Q: The target is the UPF0102 protein GYA21_03485 from Myxococcia, or possibly one domain of it.

Target sequence: MSDSDPRHLFGHEAEERAAAFLTEQGYRILERNLRTRLGEVDIVAMDGDTLVFVEVRSRRDASAVHPAATVNRRKQRQVVRVAMLYCQKHTVRDTMIRFDVVAVLGERGPIELIRNAFEAGR

Starting minibinder sequence: GEEEERQREIRLKRLFIRFLLFQIRATIKQIIRSARAGDPAATRQFTRALRNAQSALRETIAELRALL

Computed backbone of the complex, before any changes:
Amino acid sequence: MSDSDPRHLFGHEAEERAAAFLTEQGYRILERNLRTRLGEVDIVAMDGDTLVFVEVRSRRDASAVHPAATVNRRKQRQVVRVAMLYCQKHTVRDTMIRFDVVAVLGERGPIELIRNAFEAGR
Amino acid sequence: GEEEERQREIRLKRLFIRFLLFQIRATIKQIIRSARAGDPAATRQFTRALRNAQSALRETIAELRALL
């Protein structure tokens, strides 16, 4: 019996690959699948002294659209709001905040890390 | 309705202003640290981040005033 939705399994595997990749890059993972009343973010991590909120975007099939392009302004605003709540809840002070995107290009394809993919303000 | 949405936007913008002020303070500290470490590339990067945060702060304050 298989109850797997290919999109669900691929997305979950992409997040696992992204977390492993970030750890290899020296990130320290703090949270996965953080959910708040204002939205959710895939990974919260430290990169040195920087607190980083990471969105993992993936594409199962080869596509003309790079997965990172799918983090539109609405999603960016949501992630920033999550970061605001996280910092308030955890009394984060004197810590730089950054927003990264990890693009997973297919099941066995390359993983790309886009540091500082967007900023809190525009 | 409309008033509830306006009040929610006001609260979100006030939260964002506090967040931006906190980020500006953290960024200034990083500029000083990177300059002391003799890392001009990091100093330039943090200086740009500071300017962007200051611009966002001005914009958010203007947006908040329009809601009040």

Where is the site?

A: It spans a target helix bearing M84, C87 and Q88, the strand residue I97, and loops including V92 to M96 and E119 to R122. The binder's first helix makes most of the contacts. All structures and binding outcomes here are computed, not measured.

Q: With the starting design as the template, what does the binder swap F16A do? F16 rests against target M84, A120 and G121.

A: Computed binding goes down. Alanine keeps only M84, probably being too short to reach the loop.

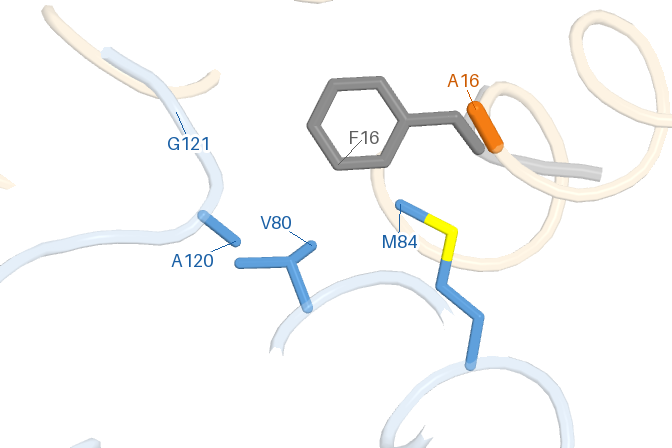
F16A near target M84, A120 and G121, with the old side chain gray, the new one orange and target residues blue. Only one of the repeated predictions is pictured each time, with dashes for its possible hydrogen bonds; the description keeps to bonds found in a majority of the models.

Q: And F19I? F19 lies against target M84 and I97.

A: Predicted binding is much weaker, and the mutant has no reliable placement. A branched side chain may be a poor substitute for a flat ring here.

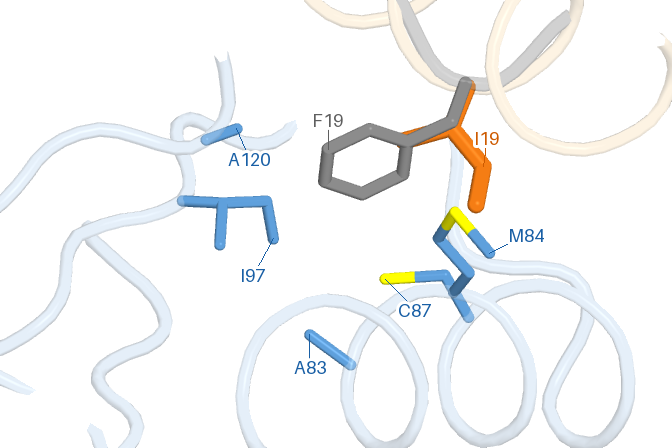
F19I overlaid on the template's pose, near target M84, C87 and I97.

Q: What about L15F+F16Y+F22H+K29E? On the target, L15 touches M84, F16 touches M84, A120 and G121, F22 touches C87, V92, R93 and I97, and K29 forms a salt bridge with D94.

A: This mutant comes out far behind in the prediction, with an uncertain binding position. Glutamate could repel D94, but no single swap can be blamed.

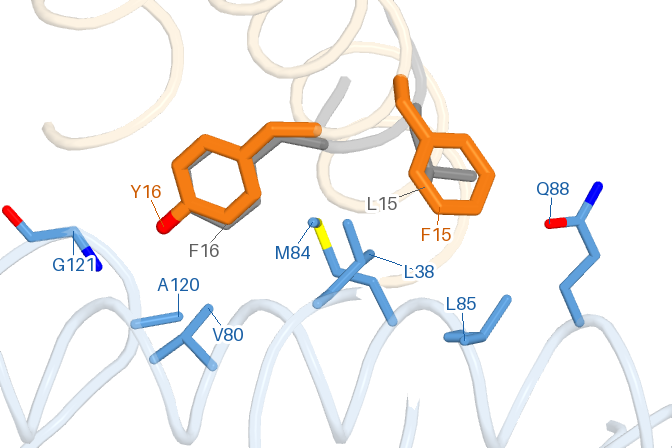
F16Y and L15F near target M84, Q88, A120 and G121.

Q: And F16A+F46Y+A49Q+A53H? F16 has those same partners, F46 meets target M96, and neither alanine makes lasting contact.

A: Computed binding goes up, making this the template. A16 keeps M84, Y46 keeps M96, Q49 grazes target M96, N116 and E119, and H53 has no regular partner. Binder R18 gains a hydrogen bond to target Q88. Since F16A alone is unfavorable, the gain presumably involves the other swaps, whose shares are unknown.

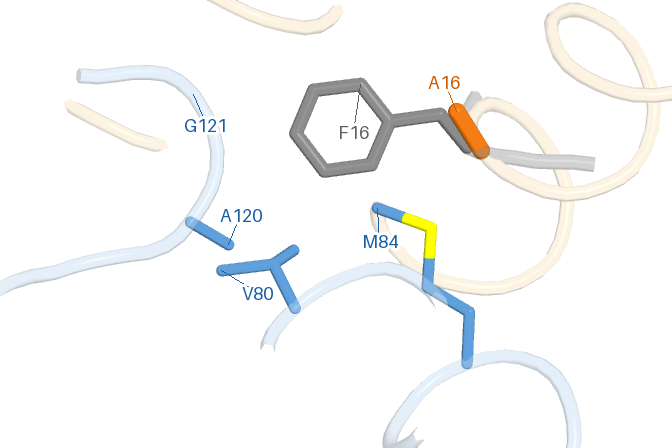
F16A near target V80, M84, A120 and G121.

Q: What does F19Y do to the ring lying against target M84 and I97?

A: It is predicted to destabilize the complex greatly. Tyrosine adds target C87, but binder F22 loses C87, V92 and I97. The hydroxyl may disturb how the two rings share this nonpolar patch.

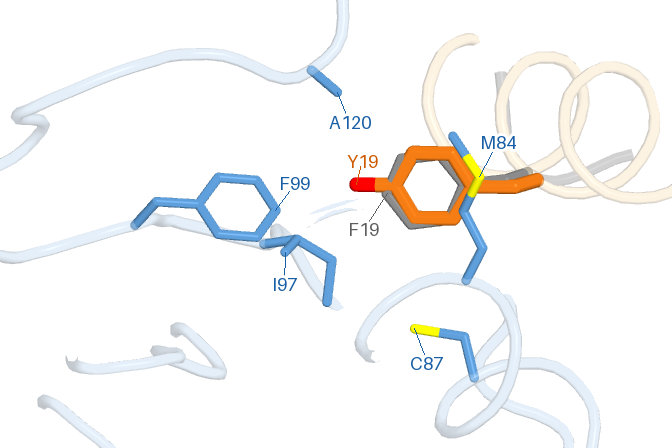
F19Y near target M84, C87 and I97.

Q: L15 sits against target M84 and Q88. How does L15H fare?

A: Computed binding goes down sharply, and no dependable pose emerges. A polar ring probably suits the greasy methionine less than leucine does.

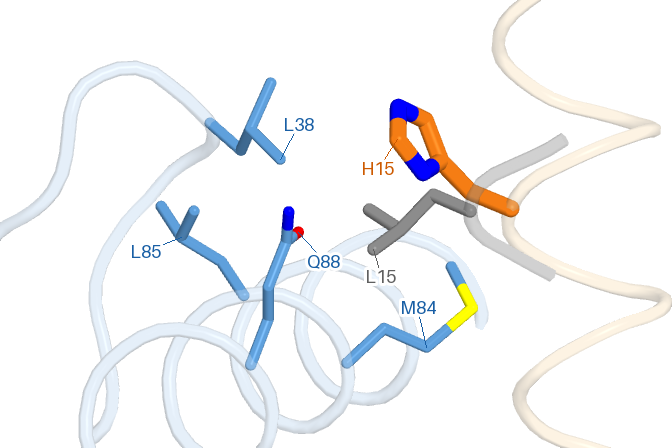
L15H near target M84, L85 and Q88.

Q: And Q49N, where the glutamine grazes target M96, N116 and E119?

A: Predicted binding is far weaker. The shorter amide still brushes M96 and E119 but misses N116. Such light contacts do not explain so large a drop.

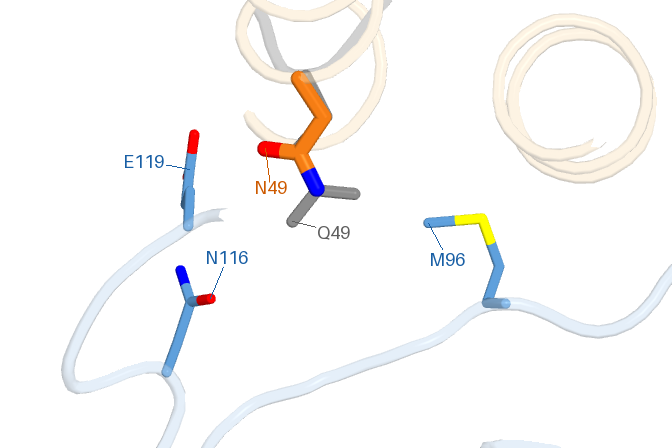
Q49N near target M96, N116 and E119.

Q: N52 hydrogen-bonds to target E119. What happens with N52W?

A: The swap is predicted to weaken binding greatly. Tryptophan leans on E119 without the hydrogen bond, suggesting that this carboxylate prefers a compact polar partner.

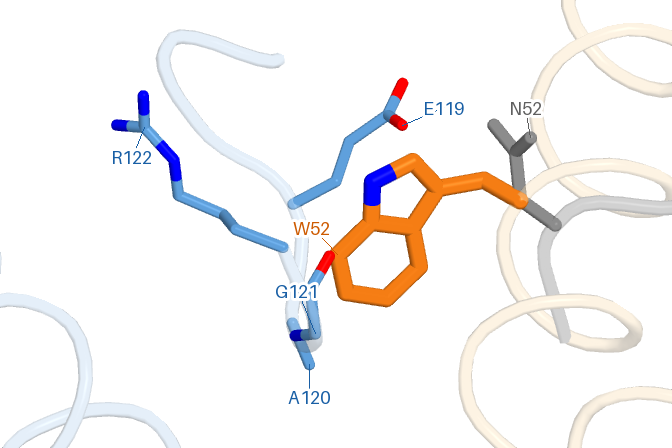
N52W near target E119 and R122.

Q: What about A26V? In the template, A26 touches only target D94.

A: It comes out ahead in the prediction and is carried forward. Valine contacts target D94, T95 and M96, and binder R25 gains a hydrogen bond to the target's R93 backbone. The extra methyl groups likely fill space along the loop.

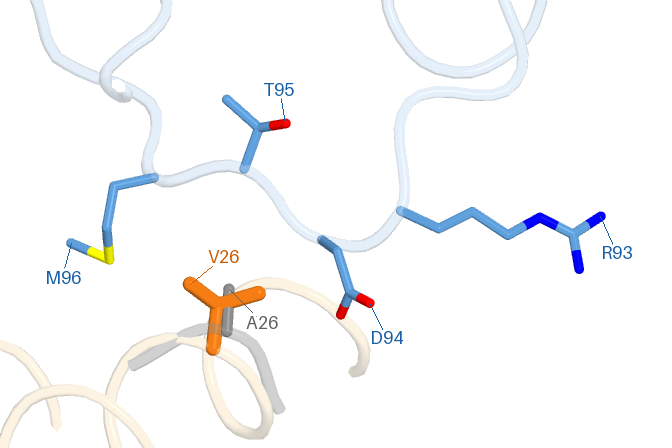
A26V near target D94, T95 and M96.

Q: And R18M+F19K+R25A+Y46H? On the target, R18 hydrogen-bonds to Q88 and R25 to the R93 backbone, while F19 covers M84, C87 and I97, and Y46 meets M96.

A: Computed binding goes down steeply, leaving the pose uncertain. Placing a charge on the nonpolar patch and removing two hydrogen-bonding side chains could both hurt, but the effects cannot be separated.

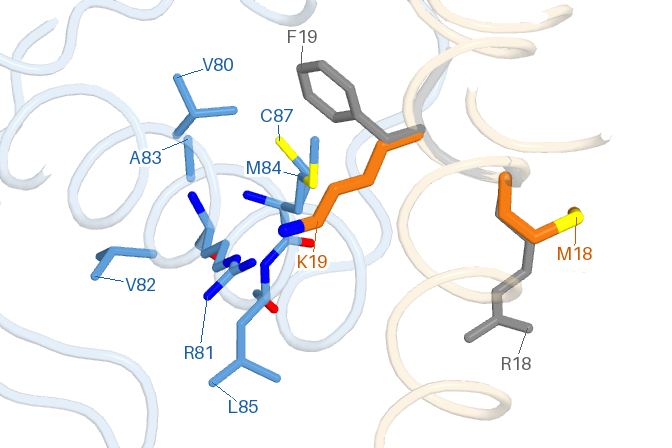
F19K and R18M overlaid on the template's pose, near target R81, M84 and C87.

Q: Q23 hydrogen-bonds to the backbone of target T95 and I97 and also rests against I97. What does Q23I do?

A: Predicted binding is weaker. Isoleucine only skims target I97 and A120, and the hydrogen bonds from binder R18 and R25 also disappear. The target's backbone probably needs a polar partner here.

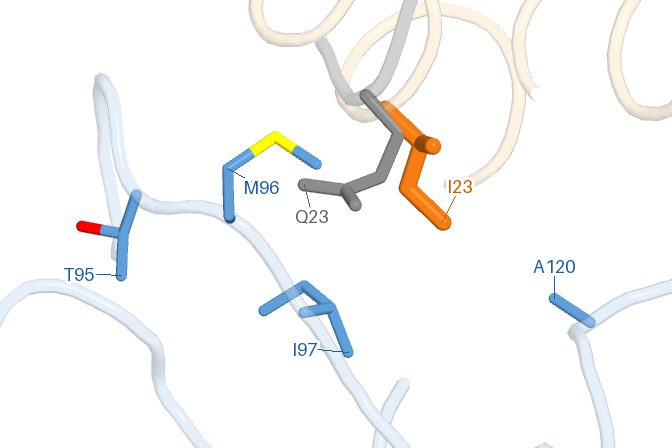
Q23I near target T95, I97 and A120.

Q: And Y46N, where the ring lies against target M96?

A: This mutant comes out behind in the prediction. Asparagine makes no sustained contact, so reaching the methionine seems to take a larger side chain.

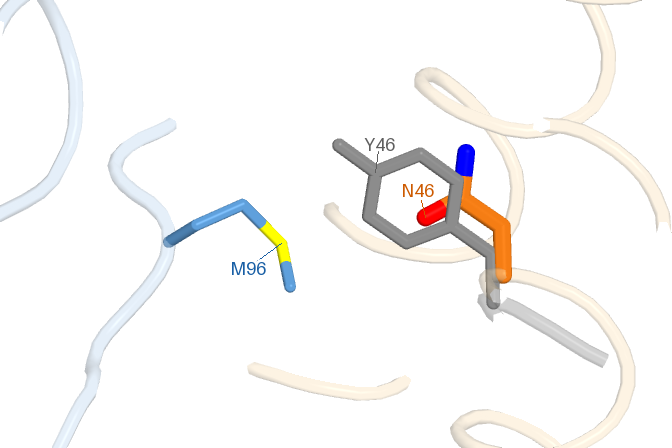
Y46N near target M96.

Q: L20 has no regular target partner. What about L20Y?

A: It is predicted to stabilize the complex and joins the template. Tyrosine contacts target M84, A120 and G121 and hydrogen-bonds to the G121 backbone. It plausibly restores the coverage that F16 once gave, with a polar anchor added.

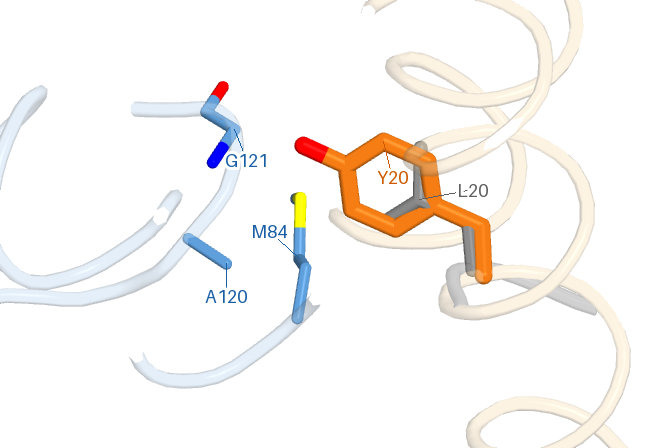
L20Y near target M84, A120 and G121.

Q: R48 forms a salt bridge with target E119 and lies near the like-charged target R122. How does R48K fare?

A: Computed binding is essentially unchanged, and the template keeps arginine. Lysine stays near R122 but loses the bridge, which may therefore contribute little.

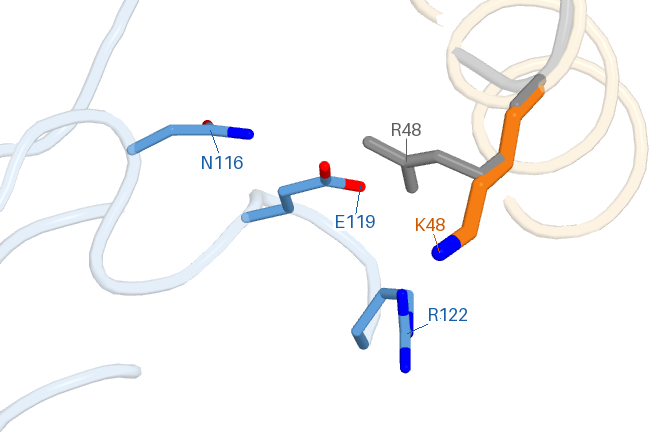
R48K near target E119 and R122.

Q: What does Q23I do with Y20 present? Q23 still hydrogen-bonds to the backbone of target T95 and I97.

A: Again it is predicted to weaken binding. Isoleucine lies against I97 this time, but nonpolar contact apparently cannot replace the hydrogen bonds.

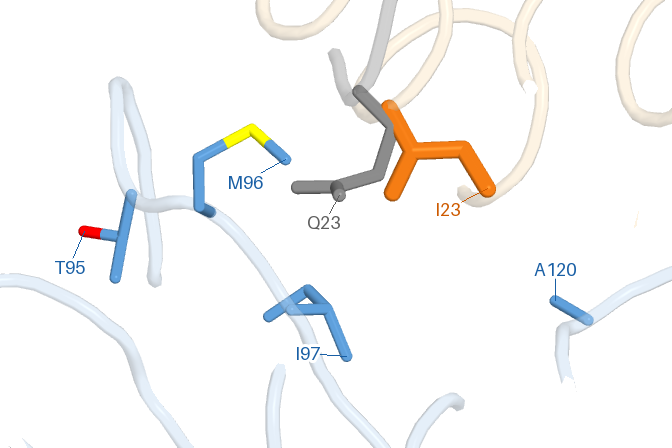
Q23I near target T95, M96 and I97.

Q: And Q23G, at that same backbone-bonding glutamine?

A: Computed binding goes down. Glycine has no lasting target contact and may also loosen the helix. As with isoleucine, the missing amide is the likely cause.

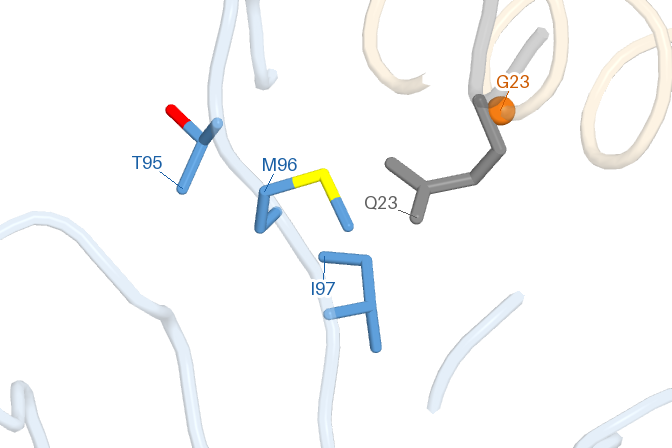
Q23G near target T95, M96 and I97.

Q: Y20 covers target M84, A120 and G121 and bonds to the G121 backbone. What about Y20S?

A: Predicted binding is weaker. Serine holds none of these contacts, suggesting that a hydroxyl is of little use without the ring's reach.

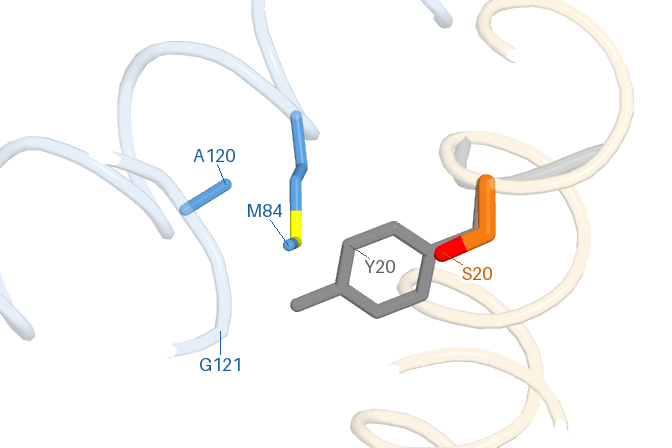
Y20S near target M84, A120 and G121.

Q: Which design is best overall?

A: The one carrying F16A+L20Y+A26V+F46Y+A49Q+A53H. Its predicted binding is far stronger than the starting design's, and its interface is modelled with confidence.

Its sequence: GEEEERQREIRLKRLAIRFYLFQIRVTIKQIIRSARAGDPAATRQYTRQLRNHQSALRETIAELRALL

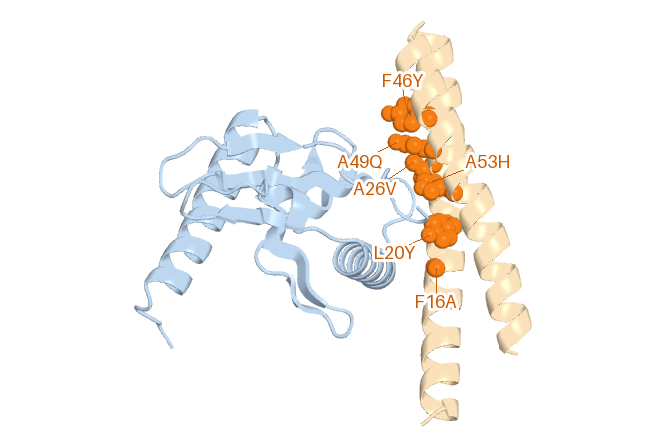
The whole final complex, with the target pale blue, the binder pale orange and side chains that differ from the start as orange spheres.

Q: What does this target want from a binder?

A: The predictions favor nonpolar cover for the target's M84, C87 and I97, supplied by binder L15, F19 and F22, with phenylalanine preferred at 19. They favor valine at 26 and an aromatic ring at 46 around target M96, and tyrosine at 20 reaching the target's A120 and G121.

The favored polar partners are binder Q23 for the target's T95 and I97 backbone and binder N52 for target E119. Glutamine is preferred to asparagine at 49, for unclear reasons, while 48 accepts arginine or lysine.

The predictions argue against histidine at 15, isoleucine or tyrosine at 19, tryptophan at 52, small side chains at 20 or 46, and losing the amide at 23.